# Redesigning a nanobody against thioredoxin domain-containing protein 17

The target is thioredoxin domain-containing protein 17.

Target sequence: MARYEEVSVSGFEEFHRAVEQHNGKTIFAYFTGSKDAGGKSWCPDCVQAEPVVREGLKHISEGCVFIYCQVGEKPYWKDPNNDFRKNLKVTAVPTLLKYGTPQKLVESECLQANLVEMLFSED

Starting nanobody, numbered sequentially along the chain: QVQLQESGGGLVQAGGSLRLSCAASGYTDRLWYTGWYRQAPGKEREFVAAITSRGSTYYADSVKGRFTISRDNAKNTVYLQMNSLKPEDTAVYYCAAKEYSDDSPSYWGQGTQVTVSS

Modelled complex:
């Protein structure tokens, strides 16, 4: 069974530090709407896609890193100048991507188990 | 701009075979994958198979072992070989292609009907 490292972060600064701490490793990142104090996400599509993405992790290669990133509150996310949009060109949630490459799946694509498998498996 | 044109659909008896073709024209060098989706009457469009620019292939569980996707780079054409067809494979089959970093498949064909009679 492939072993991968999972890192949970909130906000862009924590995401950036997680990437730096895993420099040299293959990094996949899932960007999702943040949860409130009661655990409720403002992004229903992200909640729907999360189990599909989690099942897809069985295809991940040994030694990879998976970053689970809550992007912040809805008003911050809707700001066109937020750090995710400016620095990562992540403009939709949910987004699943292979960091440092142009390979990403957005919104309803994250619901397609075979596309998620493709992202985790494709070199 | 990429344009996709499907062909090869038709009527076939259960257990039979068909080969669909998706000919691409235009600027194809930014495509990540080309693939097939299908939509049966009254159902949502569903993923069938995809082939990436690097040649890796992916299949829906419902078609694994029966369908094979391939590409002829000289003809800029992607094929879907459909064997052991079942009535539940009846649908309009759409070729689709996605550029890297796009929100959804960037290009769609018009669809080709496949009908499998029992």
């Amino acid at each position: 069974m492939a072993r991968y490292e999972e890192v949970s972060v909130s906000g862009f600064e924590e995401f950036h530090r997680a990437v730096e701490q895993h420099n040299g490793k293959t990094i996949f990142a899932y960007f999702t709407g943040s949860k409130d104090a009661g655990g409720k996400s403002w992004c229903p599509d992200c909640v729907q896609a999360e189990p599909v993405v989690r099942e897809g992790l069985k295809h991940i290669s040994e030694g990879c890193v998976f970053i689970y990133c809550q992007v912040g509150e809805k008003p911050y996310w809707k700001d066109p100048n937020n750090d995710f949009r400016k620095n990562l060109k992540v403009t939709a949630v949910p987004t699943l991507l292979k960091y440092g490459t142009p390979q990403k799946l957005v919104e309803s694509e994250c619901l397609q188990a075979n596309l998620v498998e493709m992202l985790f498996s494709e070199d | 701009q990429v344009q996709l044109q499907e062909s090869g659909g038709g009527l076939v008896q259960a257990g039979g075979s068909l080969r669909l073709s998706c000919a691409a024209s235009g600027y194809t060098d930014r495509l990540w994958y080309t693939g097939w989706y299908r939509q049966a009457p009254g159902k949502e469009r569903e993923f069938v198979a995809a082939i990436t620019s690097r040649g890796s292939t992916y299949y829906a569980d419902s078609v694994k072992g029966r369908f094979t996707i391939s590409r002829d780079n000289a003809k800029n054409t992607v094929y879907l070989q459909m064997n052991s067809l079942k009535p539940e494979d009846t649908a309009v089959y759409y070729c689709a292609a996605k550029e890297y970093s796009d929100d959804s498949p960037s290009y769609w064909g018009q669809g080709t009907q496949v009908t499998v009679s029992s």

All structures and binding outcomes here are predicted from models of the complex, and none is measured.

1. The first round makes Y33L + R54D in the binder. Y33, in CDR1, rests against target L115 and M118, while R54, in CDR2, forms a salt bridge with target E122 and touches D123. Grafting the pair onto the starting nanobody is predicted to loosen its grip greatly, so the starting design remains the parent sequence. No reliable bound arrangement emerges. Lost aromatic packing or a new negative charge beside two acidic residues could be responsible.

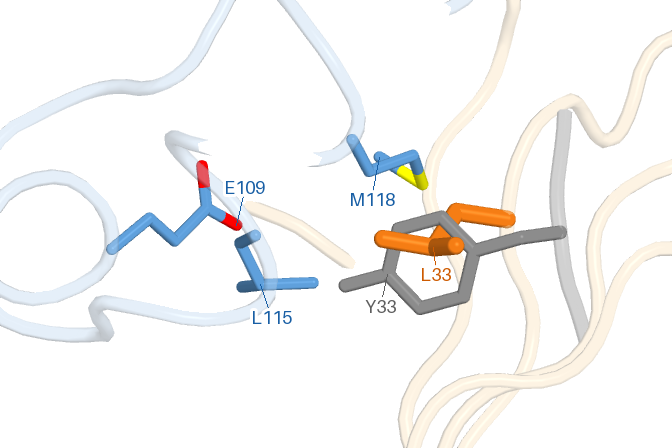
Y33L is shown with target E109, L115 and M118, with the old side chain gray, the new one orange and target residues blue. Each close-up shows one of several predicted models, with close polar atoms joined by dashes; the text follows the consensus of the predictions, so the two can differ.

2. In S56H + D103F, the CDR2 serine being replaced hydrogen-bonds to target E122, and the CDR3 aspartate grazes target V106 and E109. Relative to the parent sequence, this variant is expected to bind far worse. Its position on the target is uncertain. Both replacements add bulky rings, so crowding at either site is plausible.

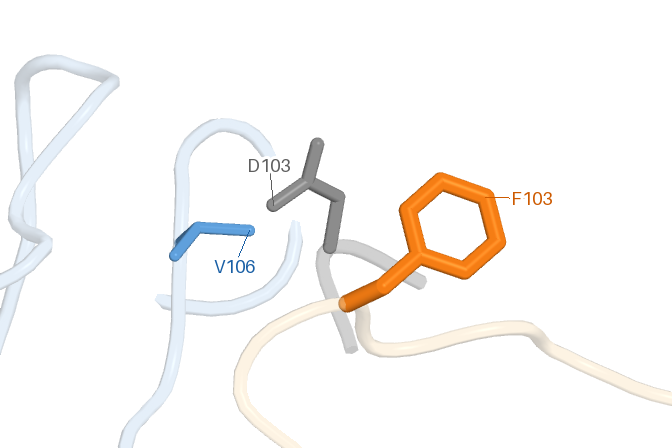
D103F is shown with target V106, with the variant laid onto the earlier design's pose.

3. S56Y alters only the serine that hydrogen-bonds to target E122. Swapping it in is predicted to leave the nanobody a much weaker binder, and the model cannot place it with confidence. This time the loss belongs to position 56 alone. Tyrosine keeps a hydroxyl but holds it much farther from the backbone, which suggests that the site needs a short side chain.

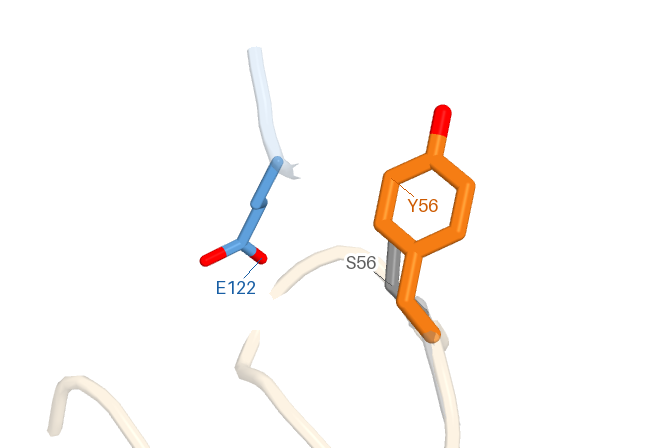
S56Y is shown with target E122.

4. D103G removes the CDR3 side chain that lightly touches target V106 and E109. With this replacement, the complex is expected to form less readily, and the parent sequence stands. Glycine still brushes the same residues, but binder S101 loses its hydrogen bonds to the backbone of target P102. Removing the aspartate may change the shape that the loop prefers.

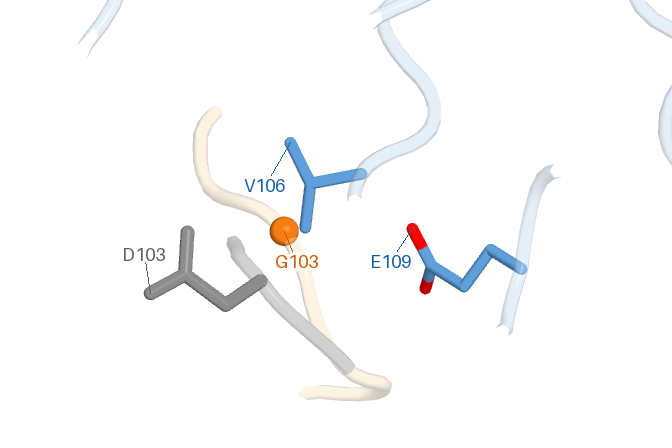
D103G is shown with target V106 and E109.

5. Y100S replaces a CDR3 tyrosine that lies against target P102 and Q103. According to the prediction, the variant binds better, and it becomes the parent sequence. Serine only skims those residues, and binder S101 loses its bonds to target P102. In exchange, binder D102 gains a backbone hydrogen bond with target K104, binder S104 settles against that lysine, and binder S106 hydrogen-bonds to target E109. Removing the ring seems to let the rest of the loop approach the target.

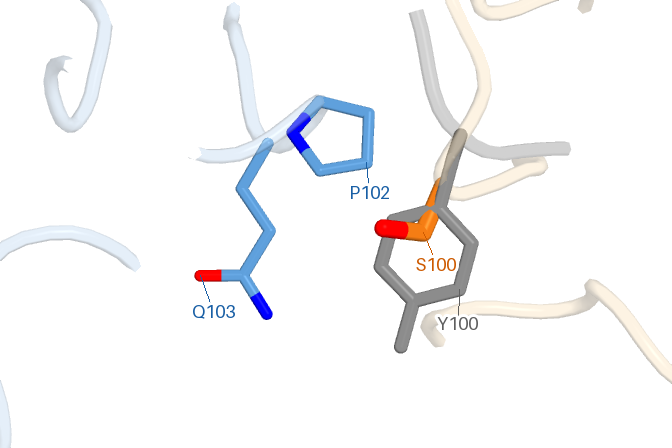
Y100S is shown with target P102 and Q103.

6. S100T + D102E enlarges two CDR3 residues. S100 skims target P102 and Q103, and D102 has a backbone hydrogen bond with target K104. Grafting these onto the parent sequence loosens its modelled grip, so neither is kept. T100 now presses against target P102, and E102 forms a salt bridge with target K89 in place of the K104 bond. The exchange may draw the loop away from the target strand, though the contacts alone do not explain the loss.

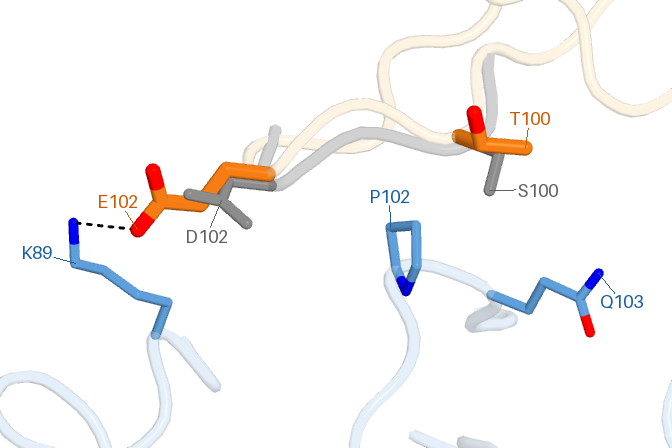
S100T + D102E is shown with target K89, P102 and Q103.

7. R54S + Y59W changes CDR2, where R54 now lies against target D123 and hydrogen-bonds to its backbone, and Y59 has a backbone hydrogen bond with target N114. Relative to the parent sequence, the variant is predicted to bind far worse. No dependable complex is found. Serine gives up a long, positive side chain beside the target's acidic tail, although the bulk of tryptophan could also be at fault.

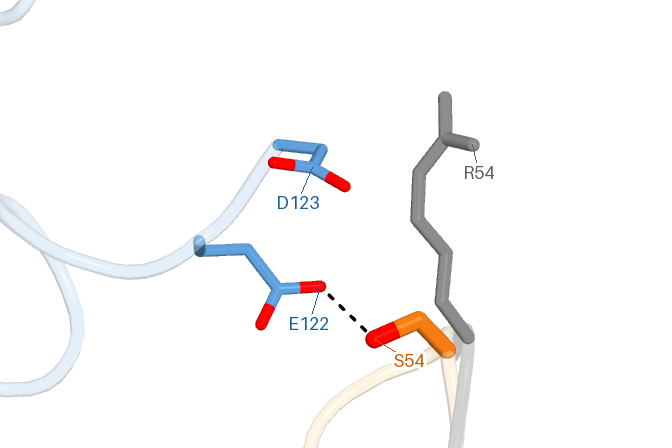
R54S is shown with target E122 and D123.

8. Y59L + P105V replaces the CDR2 tyrosine bonded to target N114 and a CDR3 proline with no lasting target contact. Swapping in the pair is predicted to give a stronger binder, and both replacements enter the parent sequence. L59 keeps the backbone hydrogen bond, and V105 likewise finds no consistent partner. Binder D102 gains a salt bridge with target K89, while binder S106 loses its bond to target E109. The benefit is probably indirect, perhaps through loop shape, and cannot be assigned to either replacement.

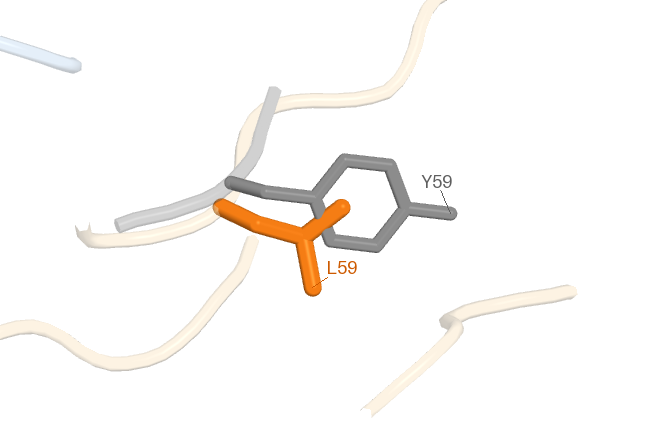
Y59L is shown, with no target residue near enough to be drawn.

9. S101G + S104G removes two CDR3 side chains. S101 grazes target P102 and K104, and S104 rests against target K104. If the binder undergoes both replacements, its complex is expected to form more readily, and the variant becomes the parent sequence. The backbone of G101 hydrogen-bonds to target P102 and K104, and that of G104 to target E109. Binder S100 closes on target P102, and binder D103 forms a salt bridge with target K104 while lying against V106. Binder D102 gives up its bonds to target K89 and K104. Glycine's small size and backbone freedom probably let the main chain fit along the target.

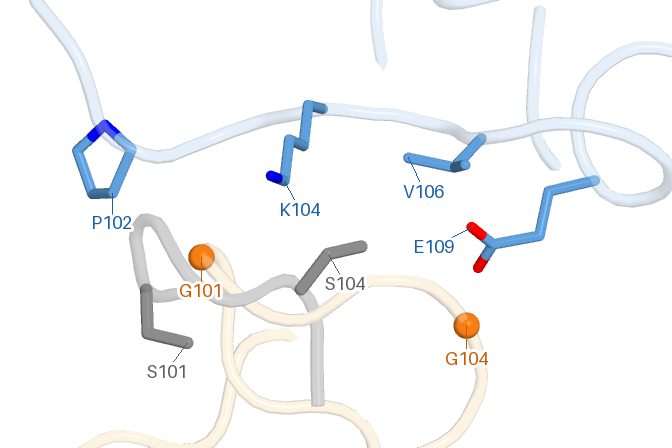
S101G + S104G is shown with target P102, K104, V106 and E109.

10. D103L + G104H replaces the aspartate that meets target K104 and V106 and the glycine bonded to target E109. According to the prediction, this variant binds far worse than the parent sequence. Its contacts cannot be assigned reliably. Leucine cannot form the salt bridge, and histidine may keep the backbone from approaching the target.

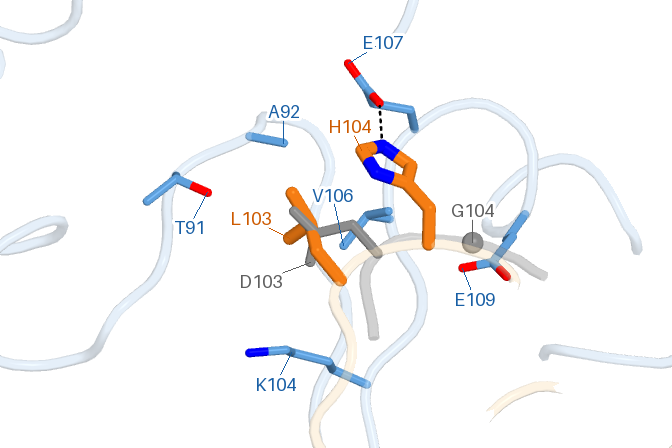
D103L + G104H is shown with nearby target residues, including K104, V106, E107 and E109.

11. In D102G + G104F, the outgoing aspartate only brushes target K104, while the glycine's backbone bonds to target E109. Grafting the pair onto the parent sequence is predicted to loosen its grip sharply. F104 lies against target E109 without the hydrogen bond. Binder G101 loses its bond to target K104 and binder D103 leaves target V106, although binder S56 regains its bond to target E122. The ring may wedge CDR3 outward, but D102G could contribute.

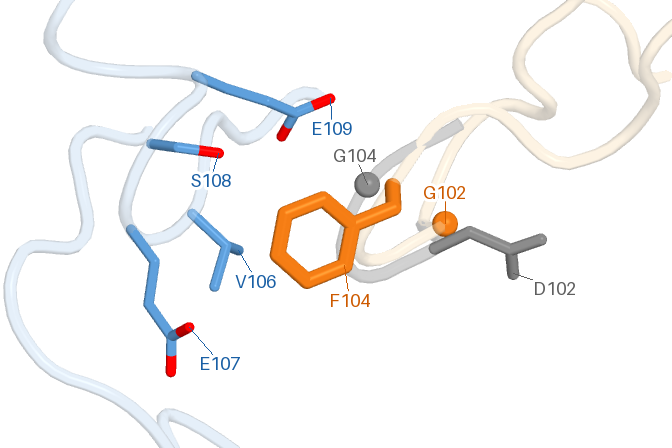
D102G + G104F is shown with target V106, E107, S108 and E109.

12. S56F + K98E involves two loops. S56 now hydrogen-bonds to target D123, while K98, in CDR3, forms a salt bridge with target E109 and a hydrogen bond to the backbone of target K104. Relative to the parent sequence, the variant is expected to bind much more weakly. The model finds no convincing placement. Glutamate would likely repel target E109, and phenylalanine brings another ring to position 56, so either might suffice.

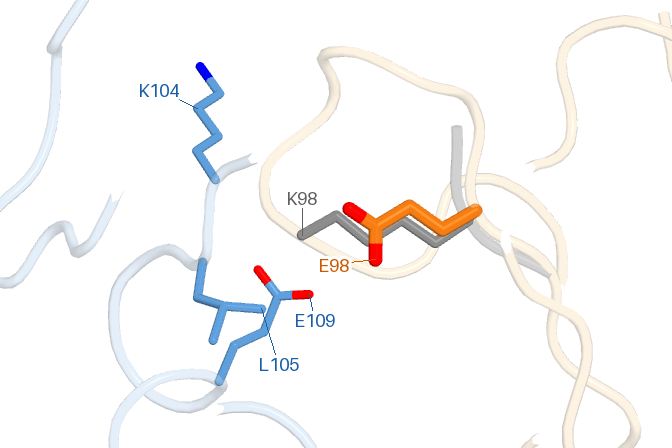
K98E is shown with target K104, L105 and E109, with the variant laid onto the earlier design's pose.

13. D102F + D103G removes two CDR3 charges. D102 grazes target K104, whereas D103 pairs with that lysine and touches target V106. Swapping in both is predicted to leave a far weaker binder than the parent sequence. F102 rests against target K89, and G103 hardly reaches target K104. Binder K98 and G101 lose their hydrogen bonds to target K104, and binder G104 loses its bond to target E109. Together with round 4, this suggests that D103 helps hold the whole loop in place.

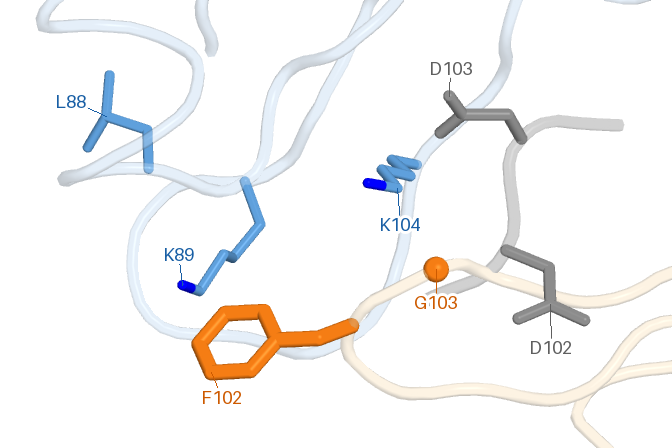
D102F + D103G is shown with target L88, K89 and K104, with the old binder laid onto the new pose.

14. G104P changes only the glycine whose backbone bonds to target E109. With this replacement, the complex is expected to form far less readily, and the parent sequence stands. Proline lies against target K104 instead. Binder K98, G101 and D103 all lose their polar links to that lysine, while binder D102 regains contacts with target K89 and K104. Proline has no amide hydrogen and restricts the backbone, so it probably cannot reproduce glycine's fit.

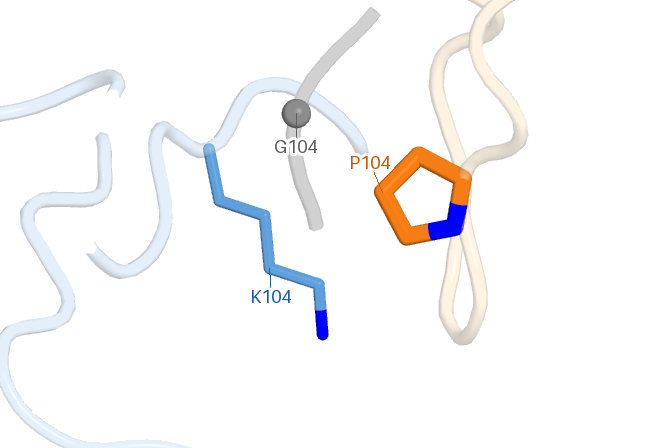
G104P is shown with target K104, with the old binder laid onto the new pose.

15. D103K + G104T replaces the aspartate paired with target K104 and the glycine bonded to target E109. According to the prediction, the variant binds far worse than the parent sequence. K103 makes no lasting contact, T104 only grazes target K104, and binder G101 loses its bond to that residue. Repulsion between the lysines and crowding by the branched threonine are both plausible causes.

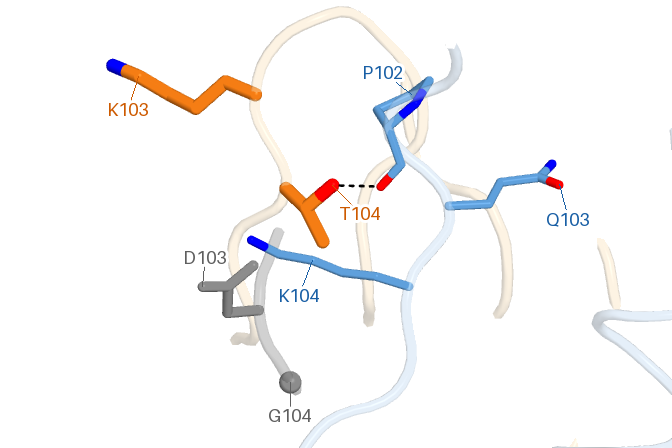
D103K + G104T is shown with target P102, Q103 and K104, with the old binder laid onto the new pose.

The best design overall is the parent sequence from round 9, which carries Y59L + Y100S + S101G + S104G + P105V. It is predicted to bind far better than the starting nanobody, and its interface is modelled with confidence.

Final sequence: QVQLQESGGGLVQAGGSLRLSCAASGYTDRLWYTGWYRQAPGKEREFVAAITSRGSTYLADSVKGRFTISRDNAKNTVYLQMNSLKPEDTAVYYCAAKESGDDGVSYWGQGTQVTVSS

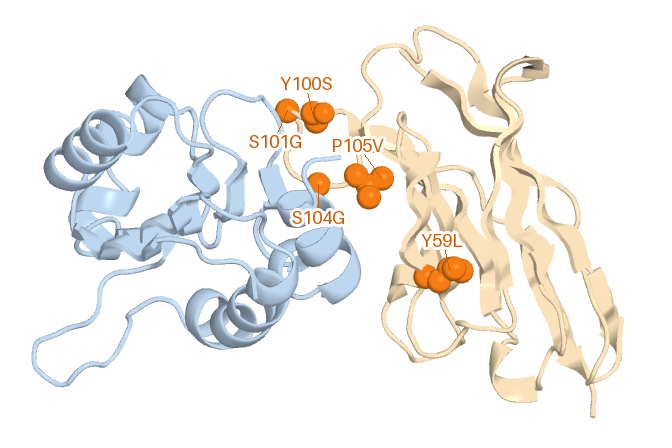
The final complex is shown with the target pale blue, the binder pale orange and the side chains that differ from the start as orange spheres.

The predictions favor a binder that covers the target's helical surface with aromatic side chains. Binder W32, Y33, F47 and Y58, helped by T52, lie over a patch centred on target L115 and M118, although only Y33 among them is varied here. Nearby, binder position 59 bonds to target N114 through the backbone with either tyrosine or leucine. At the target's acidic tail, E122 and D123, the models favor the binder's positive R54 and small, polar S56.

Along target P102 to E109, they favor a CDR3 with little bulk and two well-placed charges. Binder K98 pairs with target E109 and binder D103 with target K104, while serine at 100 and glycines at 101 and 104 appear to let the backbone make its own hydrogen bonds. A salt bridge from binder position 102 to target K89 seems dispensable. The predictions argue against rings at binder position 56, larger residues or proline at 104, and removing or reversing the charges at 54, 98 and 103, though the evidence for 54 and 98 comes only from paired replacements.